# Reading a minibinder's interface with FliJ

The starting design is a 90-residue helical minibinder that lies against the helices of the flagellar FliJ protein from Lancefieldella rimae.

Target sequence: MSRQTPNTIEELRSAYLKRTGELTDQKQAVQKLKAFWEDFLTQASRISAQTEDDLLFSMGQLEGDDLARLKGVLADVVDARVETRNLIMREIEEAQEEETRLHKRIEELDEEYAYERKRLQMLYEGQKE

Starting binder sequence: MTLGKKLQKRLKEYYPEEELEEIYEGMSEEQKKEFEAEEKAAEKEIEGLKDAVRSVKDQISPELFEELIDLLDFILGVKRVYLLLKIKRQ

Computed backbone of the complex, before any changes:
């Protein structure tokens, strides 16, 4: 039986290109997801600030028990906003971590490919001797 | 349209209900139970906040009242999406 031919090197390259292409597509999808959450955080923060400012204006029209109650509502709304901001930031962090993981996996595949290609080339050269 | 409704629409643009349902249906029974418990707790929390807003309805404009209710619905929407994504990653 003959030893391995150039078809094995081409098979290695084809598998490498397919796998790195899949990971690159996943990385691009994660980058888009991160960009969505970042823009969404900006929009949500701006709109919440406007609503809270409207509450503050309404408080300026009030005294006594009415003011105290509205103050409590503002505090609860602010707390809910802060919690929501934290949830969005966690999604951004998760997307960043996934992007980093995919990038590292692509680098690992690049290194594995370079090593295996060199090994197959050395086997081919050894056959010629 | 209120600002809260605009935020809800933007969130639904990226996470339409059909996609959220697919995430839920792909969960294990244990994950579904966890999500349902956390979703119910979030719904109860938001309803409590809405009740607080209703208690001051006469002290704010009708426009601001509507904005606050819709903002709380937006907050619930974000909590719901977050819970689905978090549990999916487990």
């Amino acid at each position: 039986m003959s030893r391995q031919t150039p078809n094995t090197i081409e098979e290695l390259r084809s598998a490498y290109l397919k796998r790195t292409g899949e990971l690159t597509d996943q990385k691009q999808a994660v980058q888009k997801l991160k960009a969505f959450w970042e823009d969404f955080l900006t929009q949500a923060s701006r709109i919440s600030a406007q609503t809270e400012d409207d509450l503050l204006f309404s408080m300026g029209q009030l005294e006594g028990d009415d003011l105290a109650r509205l103050k409590g509502v503002l505090a609860d709304v602010v707390d809910a906003r802060v919690e929501t901001r934290n949830l969005i930031m966690r999604e951004i962090e998760e997307a960043q971590e996934e992007e980093t993981r995919l990038h590292k996996r692509i680098e690992e595949l690049d290194e594995e490919y370079a090593y295996e290609r060199k090994r197959l080339q050395m086997l081919y050269e050894g056959q010629k001797e | 349209m209120t600002l809260g409704k605009k935020l809800q629409k933007r969130l639904k643009e990226y996470y339409p209900e059909e996609e959220l349902e697919e995430i839920y249906e792909g969960m294990s029974e244990e994950q579904k139970k966890e999500f349902e418990a956390e979703e119910k707790a979030a719904e109860k929390e938001i309803e409590g906040l809405k009740d607080a807003v209703r208690s001051v309805k006469d002290q704010i404009s009708p426009e601001l009242f509507e904005e606050l209710i819709d903002l709380l619905d937006f907050i619930l929407g974000v909590k719901r999406v977050y819970l689905l994504l978090k549990i999916k990653r487990q």

The binder's first helix rests along the target from Leu33 to Ile47, and its third lies beside target residues from Leu62 to Glu83. Its fourth helix bridges both stretches and reaches target Glu94.

All structures and binding outcomes here come from computation, not experiment. Each trial makes one or more swaps in the baseline, the best design so far.

## Trial 1

Does p.Glu67Tyr cost anything in binding?

No, predicted binding holds about level. In the binder's fourth helix, Glu67 has no steady partner, whereas tyrosine rests against target Ile47 and Thr51. The pose shifts and binder Leu11 and Tyr15 gain contacts, yet no clear advantage follows. The baseline stays.

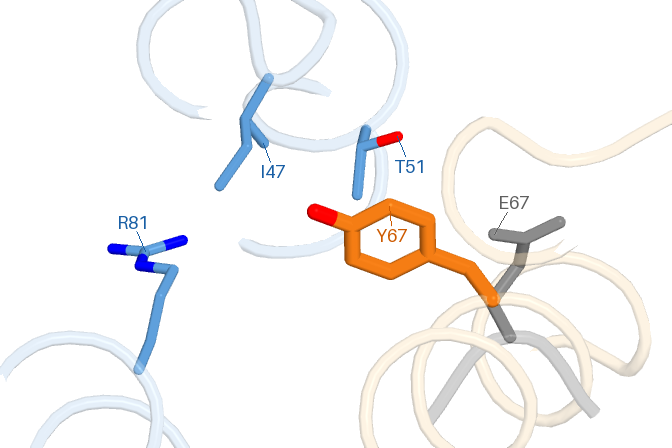
The p.Glu67Tyr swap, with the old side chain gray, the new one orange, and target Ile47, Thr51 and Arg81 blue. Each close-up shows one of several predicted models, with close polar atoms joined by dashes; the text follows the consensus of the predictions, so the two can differ.

## Trial 2

Should p.Gln59Lys go into an affinity-maturation round?

Yes, it is predicted to boost binding. Gln59, in the binder's third helix, lies against target Leu62 and Asp66. Lysine keeps the Asp66 contact and forms a salt bridge with it, so pairing opposite charges probably explains the gain. This design becomes the baseline.

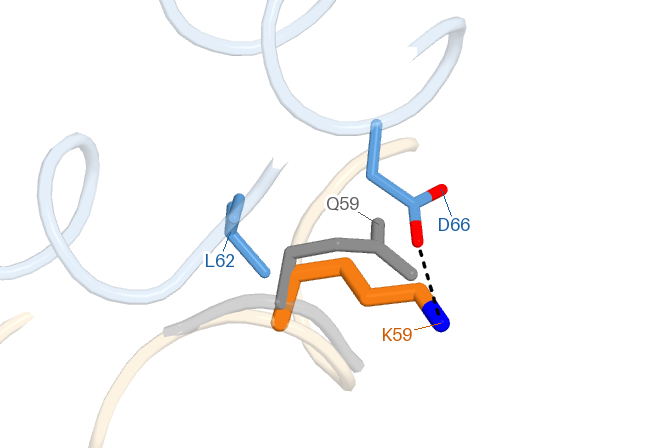
The p.Gln59Lys swap beside target Leu62 and Asp66.

## Trial 3

True or false: p.Tyr14Val would outperform the baseline.

False, it is predicted to fall far behind. Tyr14, in the binder's first helix, touches target Leu33 and Phe36 and hydrogen-bonds to the Leu33 backbone. Valine, short and nonpolar, keeps only Phe36. The pose shifts, and binder Val56 and Ile60 lose contacts, suggesting that tyrosine helps seat the binder.

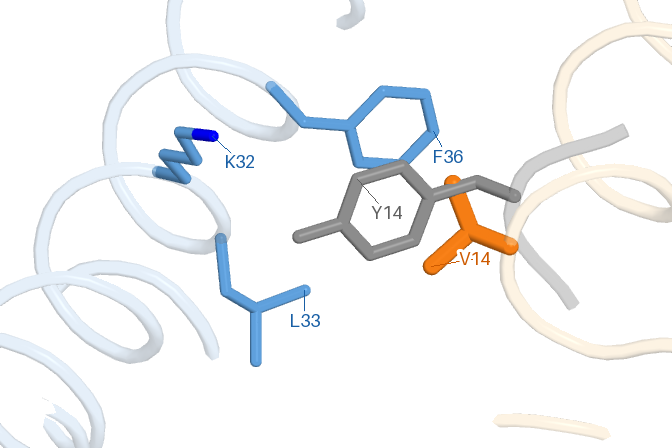
The p.Tyr14Val swap near target Lys32, Leu33 and Phe36.

## Trial 4

Does p.Glu39Tyr do anything to binding?

Yes, it greatly weakens predicted binding. Neither side chain at this third-helix position makes steady contact with the target, yet the binder adopts a different pose. Local contacts do not explain the loss, and Glu39 stays.

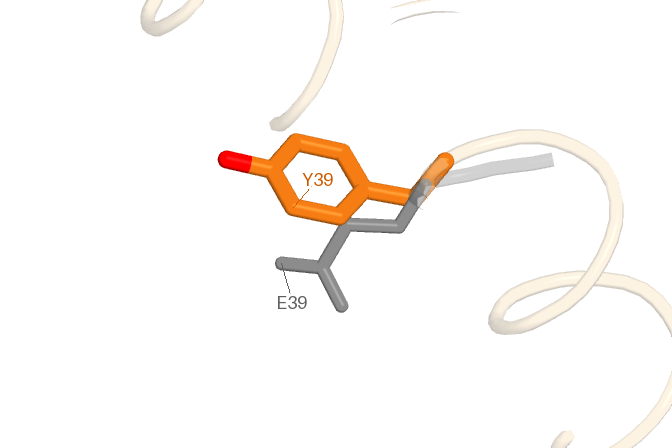
The p.Glu39Tyr swap, with the old binder overlaid on the new pose and no target residue close enough to draw.

## Trial 5

What happens to binding when the binder carries p.Met27Phe?

It is expected to stay level. This loop position has no lasting contact with the target as either methionine or phenylalanine, so the ring apparently has little to offer. The baseline is unchanged.

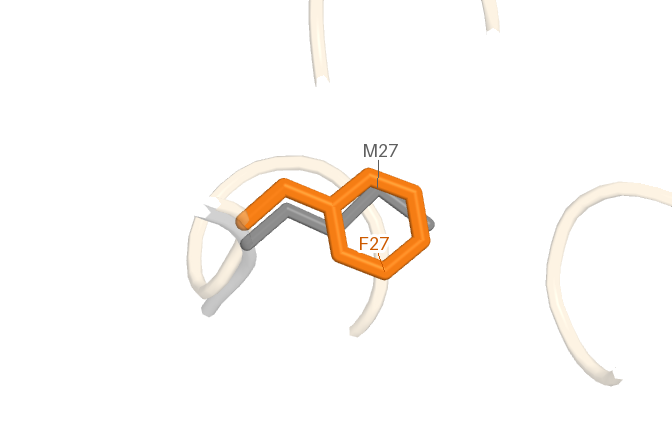
The p.Met27Phe swap, with no target residue near enough to show.

## Trial 6

How does p.Arg10Tyr compare with the baseline?

It roughly matches it in predicted binding. Arg10, in the binder's first helix, forms a salt bridge with target Asp39 and leans on Phe40. Tyrosine hydrogen-bonds to Asp39, keeps Phe40 and adds Phe36. Ring packing and a neutral polar bond may make up for the lost charge pair. Arg10 remains.

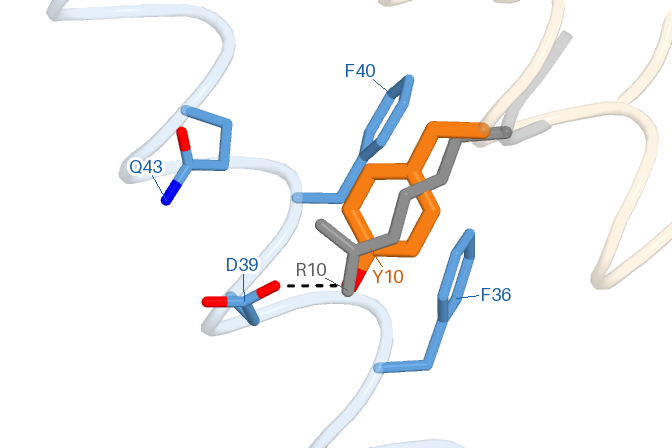
The p.Arg10Tyr swap among target Phe36, Asp39, Phe40 and Gln43.

## Trial 7

Does p.Tyr14Leu cost anything in binding?

Yes, the predicted loss is large. Leucine still touches target Leu33 and Phe36 and also reaches Trp37, but the hydrogen bond to the Leu33 backbone disappears, and binder Leu7 leaves target Gln43. Together with valine's result, this suggests that nonpolar contact alone cannot replace tyrosine's ring and hydroxyl.

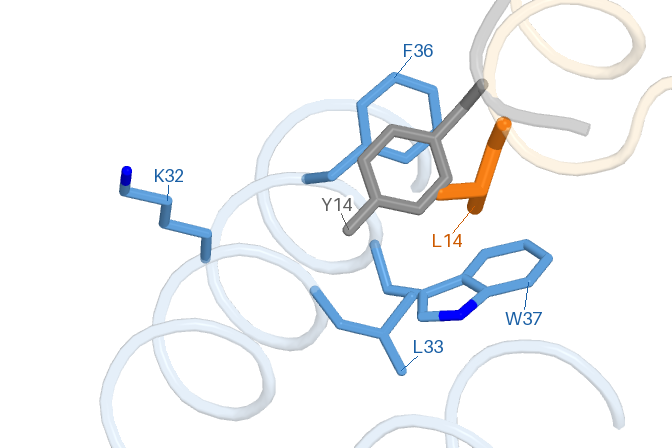
The p.Tyr14Leu swap next to target Lys32, Leu33, Phe36 and Trp37.

## Trial 8

Should p.Tyr15Val + p.Ser55Gln + p.Val56Tyr go into an affinity-maturation round?

No, the set is predicted to undermine binding severely. The binder settles in a different pose. Its loop position 15 leaves target Trp37 and only grazes Arg69. In its third helix, position 55 loses a faint Arg69 contact, while position 56 moves from target Arg69, Leu70 and Val73 to Leu33 and Phe36. Shrinking one contact residue while enlarging another may spoil the fit, but no swap can be singled out.

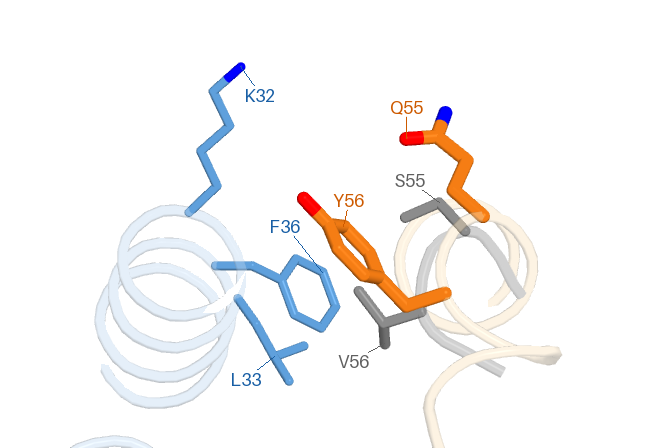
The p.Val56Tyr and p.Ser55Gln swaps near target Lys32, Leu33 and Phe36, with the old binder overlaid on the new pose.

## Trial 9

True or false: p.Leu64His would outperform the baseline.

False, it is predicted to underperform. Like the leucine it replaces in the fourth helix, histidine sits against target Asp54 and Leu55. Some contacts form elsewhere, but binder Leu71 loses target Thr51. A flat, polar ring may fit against Leu55 less well than leucine does.

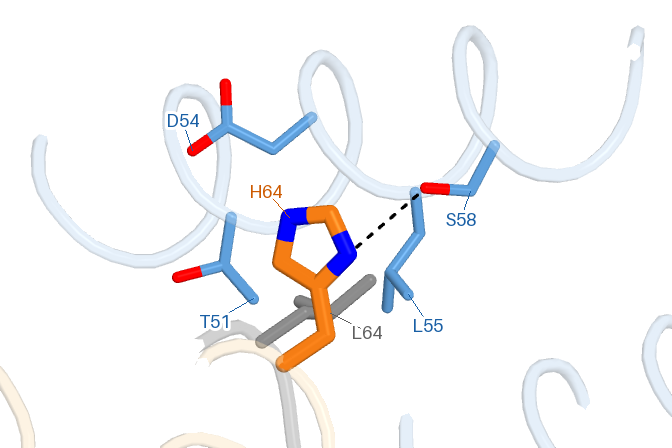
The p.Leu64His swap by target Thr51, Asp54, Leu55 and Ser58.

## Trial 10

Does p.Leu7Ile + p.Ile75Arg + p.Val81Tyr do anything to binding?

Yes, predicted binding drops sharply, and no reliable pose emerges. In the baseline, first-helix Leu7 meets target Gln43, Ala44 and Ile47, while fourth-helix Ile75 and Val81 meet target Ala80 and Trp37, respectively. Added charge or bulk could disrupt this nonpolar packing, though the responsible swap is unknown.

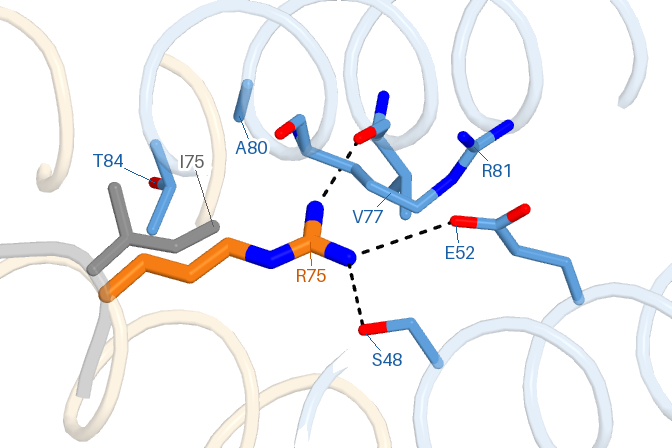
The p.Ile75Arg swap among target Ser48, Glu52, Val77, Ala80, Arg81 and Thr84.

## Trial 11

What happens to binding when the binder carries p.Leu64Val?

It is expected to deteriorate greatly. Valine still touches target Asp54 and Leu55, but despite gains elsewhere, binder Leu7, Leu11 and Leu71 lose target Ala44, Trp37 and Thr51, respectively. Since histidine also falls short, leucine's particular length and shape probably matter beyond simply being nonpolar.

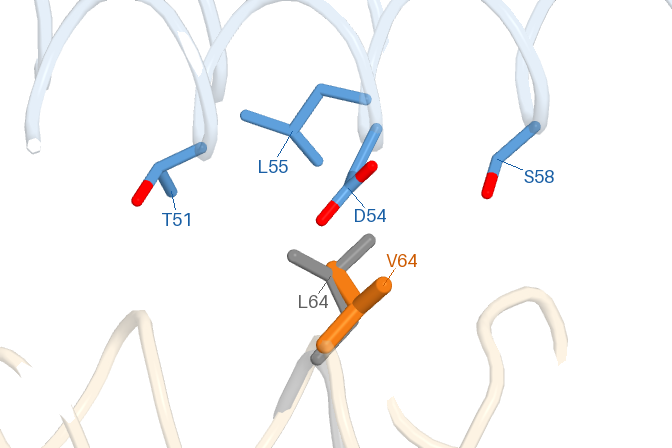
The p.Leu64Val swap facing target Thr51, Asp54, Leu55 and Ser58.

## Trial 12

How does p.Leu11Ile + p.Tyr14Phe + p.Val53Tyr compare with the baseline?

It is predicted to do far worse, with no dependable pose. In the baseline, first-helix Leu11 rests on target Trp37 and Phe40, Tyr14 bonds to the target's Leu33 backbone, and third-helix Val53 just brushes target Val73. Phenylalanine lacks tyrosine's hydroxyl, so the loss fits the earlier results at position 14, but either accompanying swap could also cause it.

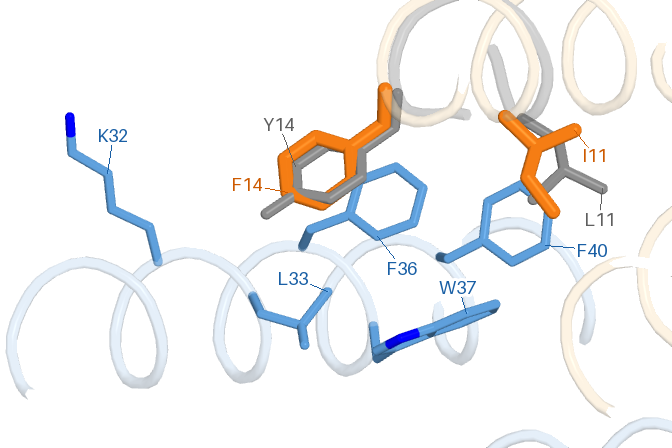
The p.Tyr14Phe and p.Leu11Ile swaps near target Lys32, Leu33, Phe36, Trp37 and Phe40.

## Trial 13

Does p.Arg89Lys cost anything in binding?

Yes, predicted binding falls. At the end of the binder's fourth helix, Arg89 forms salt bridges with target Glu91 and Glu94. With lysine the pose differs, and the side chain only skims target Gln61 and Leu62. Both residues are positive, so arginine's broader charged group may be what holds the glutamates.

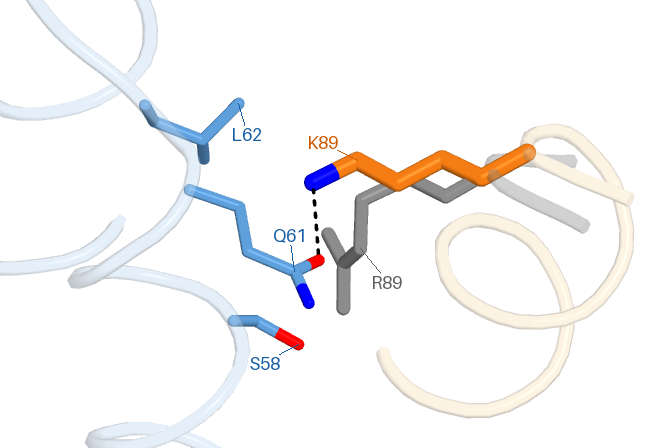
The p.Arg89Lys swap near target Ser58, Gln61 and Leu62, with the old binder overlaid on the new pose.

## Trial 14

Should p.Leu3Met go into an affinity-maturation round?

It is optional, as predicted binding hardly changes. Near the start of the binder's first helix, leucine and methionine both lie against target Ile47, apparently serving equally well. The baseline keeps leucine.

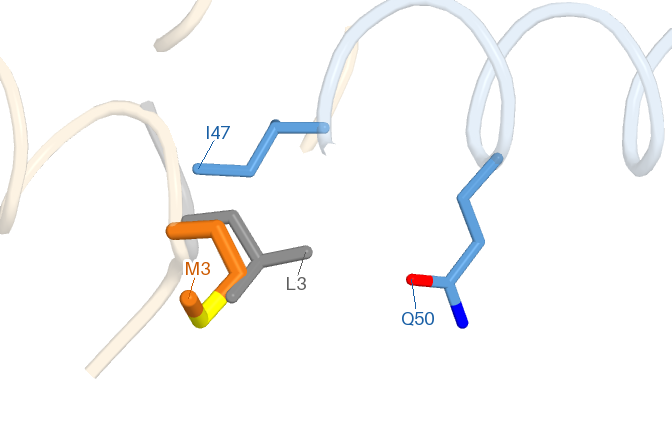
The p.Leu3Met swap beside target Ile47 and Gln50.

## Trial 15

True or false: p.Leu3Gly + p.Tyr15Phe + p.Leu71Phe would outperform the baseline.

True, it is predicted to bind better. Binder Gly3 keeps only a trace of contact with target Ile47. In the loop, Phe15 retains target Trp37 and adds Leu33 and Phe36. In the fourth helix, Phe71 trades target Thr51 for Ser48, Val77 and Arg81, spanning both stretches of the site.

Elsewhere, the binder's first helix gains contacts, while its Val56 and Leu68 lose some. Broader aromatic packing is a plausible reason for the gain, but no swap is tested alone. All three enter the baseline.

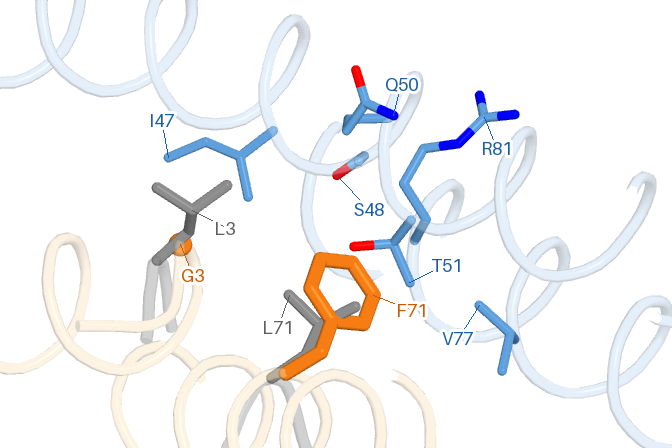
The p.Leu71Phe and p.Leu3Gly swaps with target Ile47, Ser48, Gln50, Thr51, Val77 and Arg81.

## Trial 16

Does p.Ile60Met do anything to binding?

Not really, it is predicted to be neutral. Ile60, in a binder loop, rests on target Leu70, whereas methionine only grazes Leu70 and Ser58. Binder Lys59 also loses target Leu62. Close packing here appears dispensable, and the baseline stays.

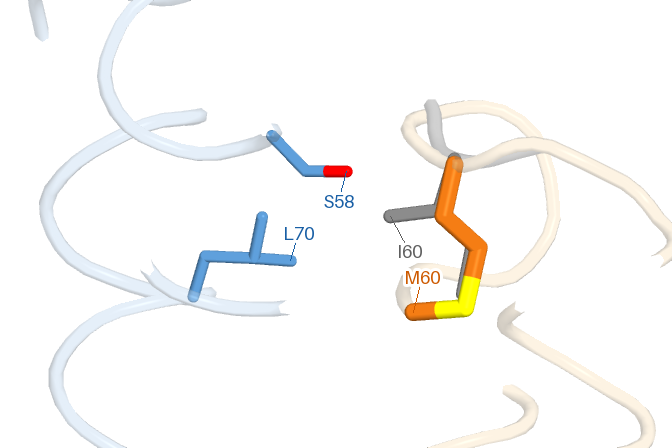
The p.Ile60Met swap near target Ser58 and Leu70.

## Trial 17

What happens to binding when the binder carries p.Arg10Thr?

It is expected to stay about level. Threonine keeps contact with target Phe40 but gives up arginine's salt bridge to Asp39 and hydrogen bond to Gln43. As tyrosine is also tolerated, that charge pair seems to add little, perhaps because water competes for it. Arg10 is retained.

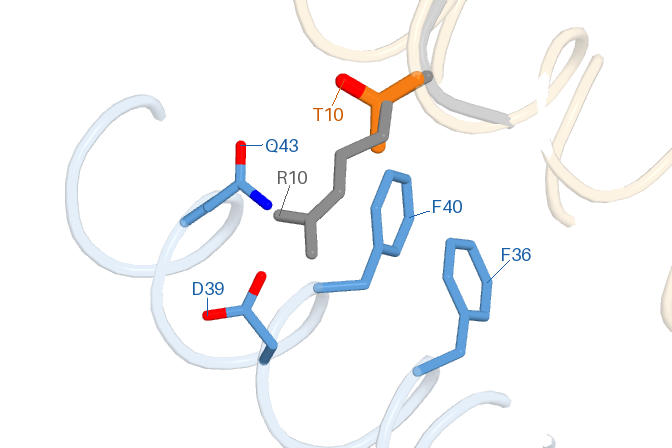
The p.Arg10Thr swap among target Phe36, Asp39, Phe40 and Gln43.

## What FliJ wants from a binder

The best design comes from trial 15 and carries p.Leu3Gly + p.Tyr15Phe + p.Gln59Lys + p.Leu71Phe. It is predicted to bind far better than the start, with a confidently modelled interface.

Final binder sequence: MTGGKKLQKRLKEYFPEEELEEIYEGMSEEQKKEFEAEEKAAEKEIEGLKDAVRSVKDKISPELFEELIDFLDFILGVKRVYLLLKIKRQ

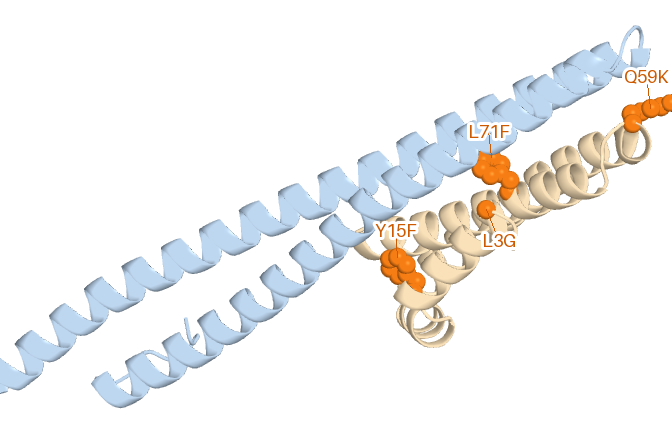
The final complex, with the target pale blue, the binder pale orange and side chains that differ from the start as orange spheres.

The predictions favor nonpolar and aromatic cover for target Leu33, Phe36, Trp37 and Phe40. Binder Leu7, Leu11, Tyr14 and Phe15 provide it, with Tyr14 also bonding to the target backbone. They favor leucine at binder position 64, against target Leu55. Binder Phe71 spans the site, though its benefit, like that of Phe15, appears only in combination.

For charge, they favor binder Lys59 opposite target Asp66 and binder Arg89 opposite target Glu91 and Glu94. Binder positions 3, 10, 27, 60 and 67 tolerate the alternatives tried.

The predictions argue against small or aliphatic replacements for binder Tyr14, histidine or valine at 64, and lysine at 89. They also disfavor tyrosine at binder position 39, even though it has no steady contact with the target.